# Changing a nanobody against L-2-amino-thiazoline-4-carboxylic acid hydrolase

The target is this hydrolase from Bacillota, or possibly one domain of it: MKYNLSAKSYQLIFLVLLKKYYKNNLPTRNFNEIKKKIKKYYREMVERTPGIGGNSLESNLVAGCFFFAMAKADEEMTPELMNDIIDQSIQSNLMQKAHEGQKKKGTLFSDKVQDQKVLESQKSKTSKYEMDWVFDYQKGKQEFYCTYTKCGLCILAKKEHMETYLPCLCRMDYQTYEMVGAKLIRNHTLAKGDSCCDFHVVRKK

The starting nanobody is: DVQLVESGGGLVQPGGSLRLSCAASESNLGDAIMAWYRQGPGEQRELVAVIFPDDITLYADSVKGRFTISRDNAKNMVYLLMSNLRPEDTAVYYCNRLFDGPWGQGTQVTVSS

Folding the sequences together gives this model.
Amino acid sequence: MKYNLSAKSYQLIFLVLLKKYYKNNLPTRNFNEIKKKIKKYYREMVERTPGIGGNSLESNLVAGCFFFAMAKADEEMTPELMNDIIDQSIQSNLMQKAHEGQKKKGTLFSDKVQDQKVLESQKSKTSKYEMDWVFDYQKGKQEFYCTYTKCGLCILAKKEHMETYLPCLCRMDYQTYEMVGAKLIRNHTLAKGDSCCDFHVVRKK
Amino acid sequence: DVQLVESGGGLVQPGGSLRLSCAASESNLGDAIMAWYRQGPGEQRELVAVIFPDDITLYADSVKGRFTISRDNAKNMVYLLMSNLRPEDTAVYYCNRLFDGPWGQGTQVTVSS
């Protein structure tokens, strides 16, 4: 993938949030040194990761590269620490403001967005890209179902030897949907070795 | 629905300059990450410039050194100063919160001799 403005923007957003986290919770760690490593590892990882043709899920690979670069850069990183970083980042004013419009409108549940997801799910079945998702999408009224049988983040975690941290990214899905006014119900994940990820997403009242 | 209204586009010769403006009805753009996007003829919309709440700025490589994003929080305004314009900068320019979905009408910039 290209280290473009979108990738640089994700990097800066996460580094701003991460600097605040380290200052408040890990003040004895050398964040300036960790930050330099993150920036180097993230760029290298983005550039070596195969793209998926610029589809809407490519941003998940770009974001995944940041979290795995963070884990490589801080030798004392743990899944518990990563989960706490993610929790505080999601609850930040910056992240909440960024998603306020989608939450208010219920954008994910509109016919326009759901019809597009149906088309994307059909295209996913014939995707030639190694890193692409494969999924089934079922529309609903104030809800939808999305069943993934292939996940680009699972493949990335394996390529980067970051399987230990992949559950942190799967866990983040719950908070990501909460941020846009939805609830995720999920019993299975590819990350746990199940045959699929079974998303049921319901709009919160 | 908060709408962002872009203005300041027009026809300009290569090497020319324009300043685009983005106005919002809300008073809180100052705590948001704001961005300019553009969409050329037959192209996908692309991210051009980003400004963070602490006024850190980022640019696409194609415009770095030529474009400047800025804001005036007292006026609730975001700007894009475009200098040394090229024909490939011809596009409809859009202002939005970074990664937000709703788009305004945009403002047309045409760079032609």

The site is largely helical. The binder's CDR2 lies against target L5, K8, S9, L12 and I13, its CDR3 meets Y10, and further contacts reach L94, K97 and K105. Numbering runs sequentially along each chain and follows no antibody scheme.

All structures and outcomes here are computed, and none has been checked by experiment. Each step changes the incumbent, the best design so far, and is compared with it.

## Step 1: F52→L/I56→S/F99→W

Binder F52 rests on target L12 and I13, I56 on L12, and F99 on Y10. What comes of shrinking the first two and enlarging the third?

The prediction is about level, so the incumbent stays. L52 keeps both contacts, while S56 only grazes L12. W99 spreads across target Y10, I13, M95 and H99 and makes a backbone hydrogen bond to Q102. Gains in CDR3 may offset losses in CDR2.

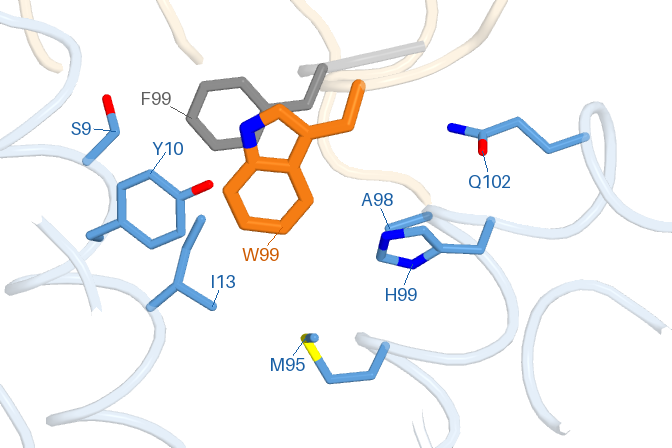
F99→W near target Y10, I13, M95 and H99, with the old side chain gray, the new one orange and target residues blue. These views use one predicted model apiece and draw its polar contacts as dashes; the text goes by what most predictions agree on, which may be fewer bonds.

## Step 2: D31→W/V50→W/L58→M

Binder D31 touches target K97, V50 touches L5, and L58 spans L5, K8, S9 and L12. How do two tryptophans and a methionine fare here?

They are predicted to destabilize the complex severely and are dropped. No reliable pose emerges. Crowding near target L5 is plausible, but no single change can be blamed.

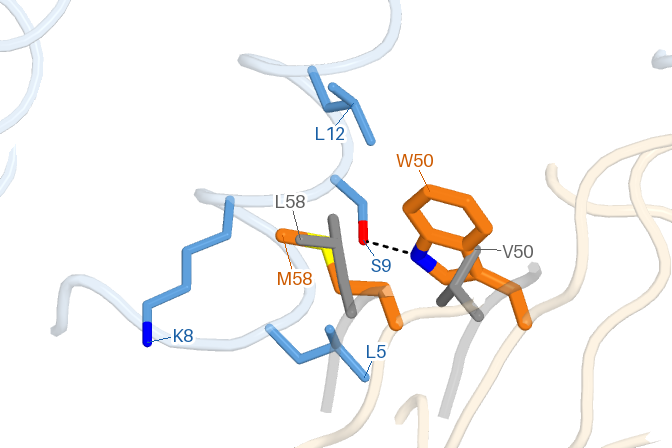
L58→M and V50→W beside target L5, K8, S9 and L12.

## Step 3: D31→G/V50→S/I56→L

Binder D31, V50 and I56 meet target K97, L5 and L12, respectively. What if the first two shrink and the third shifts its branch point?

By the model, this variant is far less likely to bind, and it is discarded. Its placement is uncertain. Losing a charge near K97 or a nonpolar contact with L5 could each contribute.

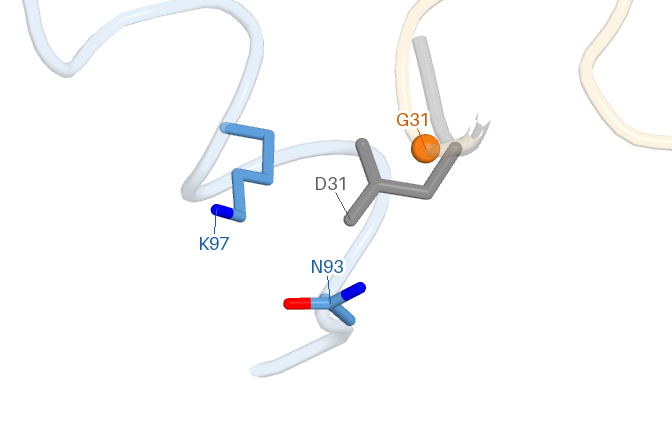
D31→G near target N93 and K97, with the variant laid onto the earlier design's pose.

## Step 4: V50→A

Binder V50 sits against target L5. What does removing two methyl groups do?

The variant comes out behind in the prediction, and valine stays. There is no dependable pose to inspect, but alanine is probably too short to support this hydrophobic contact.

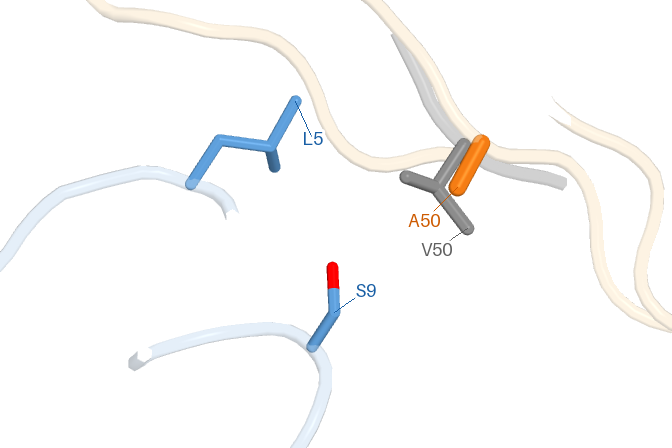
V50→A beside target L5 and S9.

## Step 5: F52→W/P53→Y/F99→R

Binder F52 covers target L12 and I13, P53 meets L94, and F99 meets Y10. What follows from two larger rings and a positive charge?

The set is predicted to impair binding greatly and is rejected. The model cannot settle on a pose. Extra bulk, the loss of proline's rigidity and a charge against a largely nonpolar surface are all possible causes.

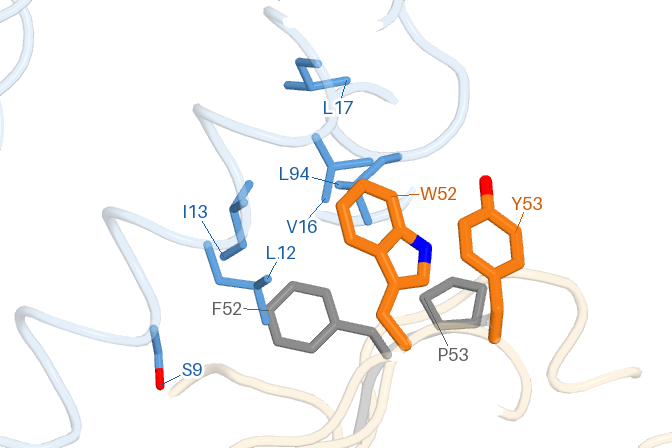
F52→W and P53→Y near target L12, I13, V16 and L94.

## Step 6: N28→D/I56→L/F99→G

Binder N28 skims target K97, I56 contacts L12, and F99 contacts Y10. How does the complex respond to an added acid, an isomer swap and a glycine?

It is predicted to be destabilized, so the incumbent holds. D28 still only skims K97 and L56 keeps L12, but G99 has no lasting contact. The missing ring is the likeliest cause, though it is not tested alone.

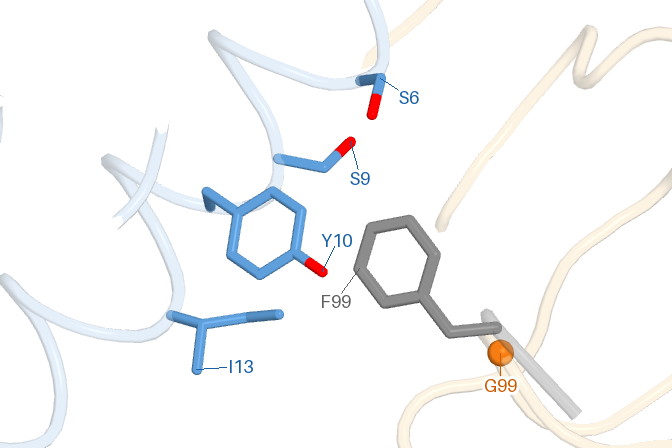
F99→G near target S9, Y10 and I13.

## Step 7: D55→G

Binder D55, in CDR2, has no persistent contact with the target. Does its side chain matter?

Predicted binding is essentially unchanged, and the change is not kept. G55 makes no lasting contact either. Binder P53 loses its contact with target L94, which apparently counts for little.

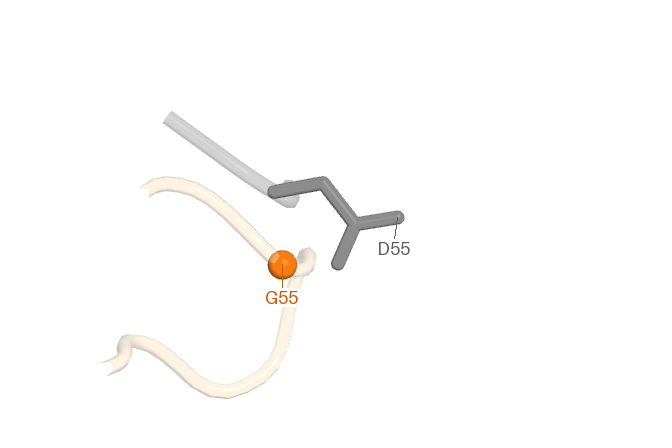
D55→G, with no target residue close enough to be drawn.

## Step 8: V50→Y

Binder V50 contacts target L5 with a short, branched side chain. What happens with an aromatic ring there?

The design falls far behind in the prediction and is set aside. No trustworthy pose results. Since alanine also does poorly, the space seems to suit something close to valine's size.

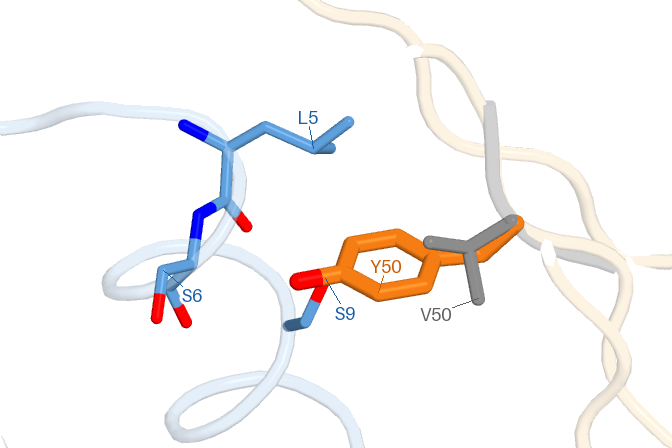
V50→Y near target L5, S6 and S9, with the variant laid onto the earlier design's pose.

## Step 9: F52→Y/L58→Q/F99→W

Binder F52 touches target L12 and I13, L58 touches L5, K8, S9 and L12, and F99 touches Y10. What do two more polar side chains and a larger ring bring?

Together they are predicted to stabilize the complex greatly, and this becomes the incumbent. Y52 retains both contacts, while Q58 keeps L5 and L12. W99 again reaches target Y10, I13, M95 and H99, with a backbone hydrogen bond to Q102. Binder Q44 now rests against target G54 and hydrogen-bonds to the G53 backbone, while binder P53 leaves L94.

The broad indole suits this mostly nonpolar patch, but it brings no net gain in step 1. Its partners probably matter, perhaps by preserving CDR2 packing while offering polar tips to water.

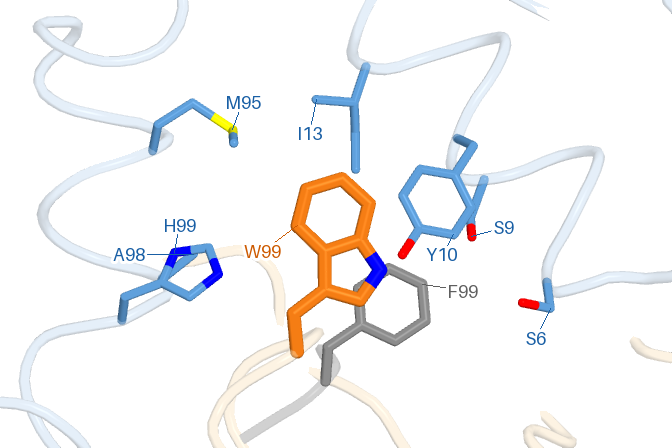
F99→W among target Y10, I13, M95, A98 and H99.

## Step 10: V50→Y

In the new incumbent, binder V50 still meets target L5. How does tyrosine fare with these neighbors?

Binding is predicted to be greatly impaired, so V50 remains. Y50 touches target L5 and S9, and binder W99 gains contact and a hydrogen bond with S9, but binder Q58 loses L5. The ring may disturb the fit along this helix, at a cost the added contacts cannot repay.

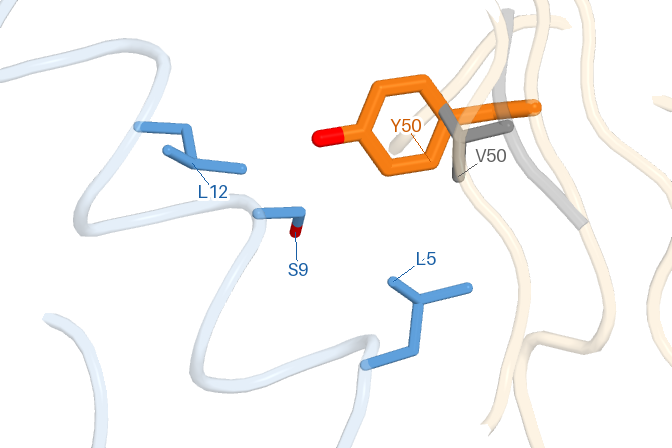
V50→Y beside target L5, S9 and L12.

## Step 11: D100→R

Binder D100 hydrogen-bonds to the backbone of target Q102. What does reversing its charge do?

The model makes this variant less likely to bind, and aspartate is retained. R100 merely brushes Q102, and the hydrogen bond is gone. A positive charge may also be unwelcome near target K105.

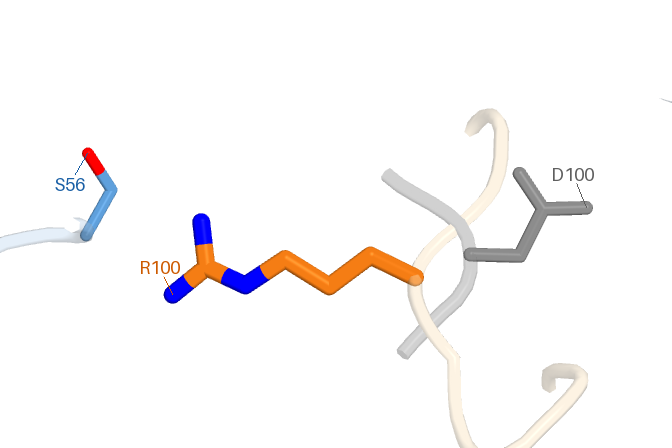
D100→R near target S56, with the old binder laid onto the new pose.

## Step 12: P102→L

Binder P102, at the end of CDR3, touches target K105. What is the effect of a longer, more flexible side chain?

Leucine is predicted to improve binding and joins the incumbent. It reaches target K105, T107, K112 and V113. Binder D100 gains packing against target Q102 and a salt bridge with K105, and binder W103 forms a backbone hydrogen bond to K112. Binder I33 loses target I13 and L94.

Leucine probably fits against the valine and the lysines' hydrocarbon stems, while removing proline may let the loop settle closer.

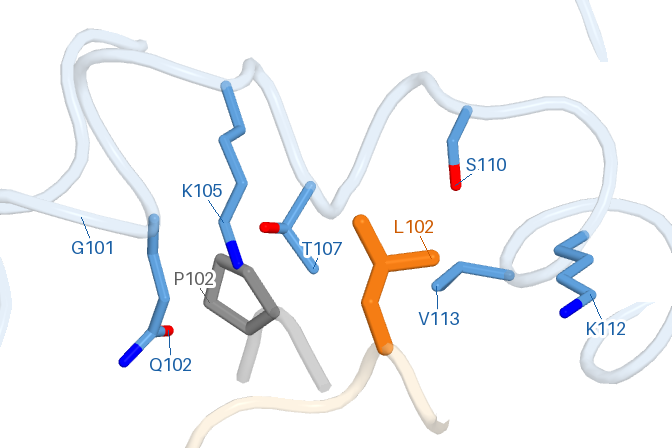
P102→L among target K105, T107, K112 and V113.

## Step 13: N28→T/G30→A/L102→P

Binder N28 and G30 make no stable target contact, while L102 meets target K105, T107, K112 and V113. What results from altering CDR1 and restoring proline?

The combination comes out behind in the prediction and is not adopted. T28 and A30 still lack contacts, and P102 only glances off K105 and T107. Binder D100 loses its packing against target Q102, although binder I33 regains I13 and L94. Given step 12, proline is the likely cause.

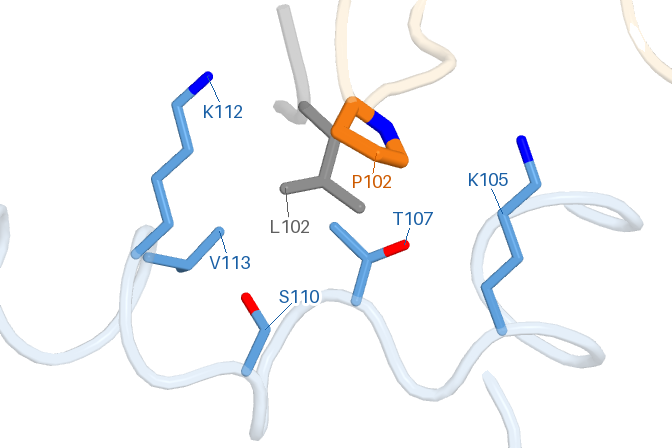
L102→P near target K105, T107, K112 and V113.

## Step 14: R97→P

Binder R97 lies against target G101. What happens when proline takes its place?

The variant is about as likely to bind, by the model, and the incumbent stands. P97 has no consistent target contact, so the touch on G101 seems dispensable.

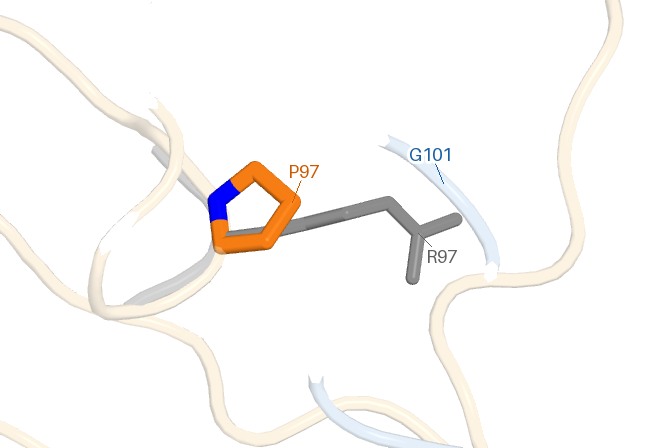
R97→P near target G101.

## Step 15: N28→D/Y52→F/Q58→L

Binder N28 has no firm contact, Y52 covers target L12 and I13, and Q58 meets L5 and L12. How does the original CDR2 perform alongside an acid in CDR1?

A large destabilization of the complex is predicted, and the changes are dropped. D28 stays out of contact, F52 keeps both partners, and L58 adds target S9. Binder I33 regains I13 and L94, and P53 regains L94, but W103 loses its hydrogen bond to target K112.

These contacts hardly explain so large a fall. The result suggests that Y52, Q58 or both matter, although N28→D could share the blame.

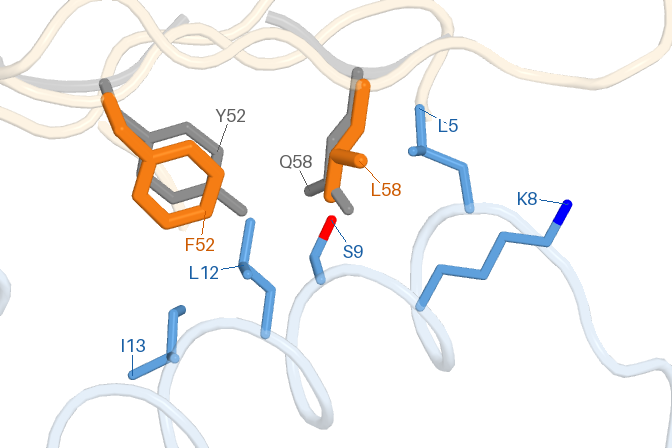
Q58→L and Y52→F beside target L5, S9, L12 and I13.

## Step 16: Q58→E

Binder Q58 contacts target L5 and L12, with K8 nearby. What does an acid of similar shape do?

Glutamate is predicted to impair binding, so glutamine stays. E58 keeps both contacts but gains no salt bridge with K8, and binder I33 returns to target I13 and L94. The contacts show no obvious defect, though an unpaired charge beside two leucines may be costly.

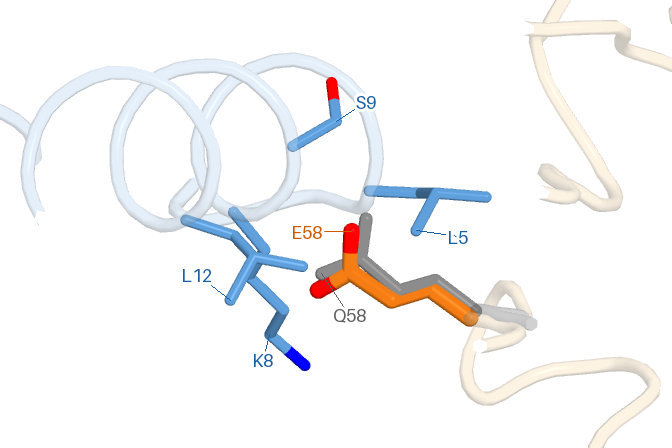
Q58→E beside target L5, K8 and L12.

## What this target wants from a binder

The best design is the one from step 12: DVQLVESGGGLVQPGGSLRLSCAASESNLGDAIMAWYRQGPGEQRELVAVIYPDDITQYADSVKGRFTISRDNAKNMVYLLMSNLRPEDTAVYYCNRLWDGLWGQGTQVTVSS

It carries F52→Y/L58→Q/F99→W/P102→L and comes out far ahead of the start in the prediction, with a confidently modelled interface.

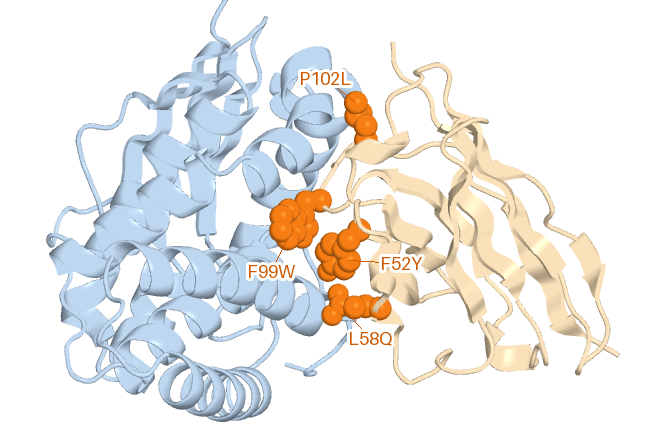
The final complex, with the target pale blue, the binder pale orange and side chains that differ from the start as orange spheres.

Along the target's first helix, the predictions favor a compact hydrophobic valine at binder position 50, which joins L47 against target L5. They also favor tyrosine at 52 over target L12 and I13, and neutral glutamine at 58 over L5 and L12. Binder D61 pairs with target K8.

In CDR3, they favor tryptophan at 99 across target Y10, I13, M95 and H99, although its benefit appears only together with Y52 and Q58. Aspartate suits position 100 beside target Q102 and K105, and leucine suits 102 against K105, T107, K112 and V113. Binder Q44 and W103 add hydrogen bonds at the edges, while positions 55 and 97 seem to contribute little.

The predictions argue against shrinking position 50 or putting a ring there, and against glutamate at 58, arginine at 100 and proline at 102. Glycine and arginine at 99 are also suspect, though both appear only with other changes. Restoring contact with target L94 is a poor guide, since every variant that regains it is predicted to bind less well.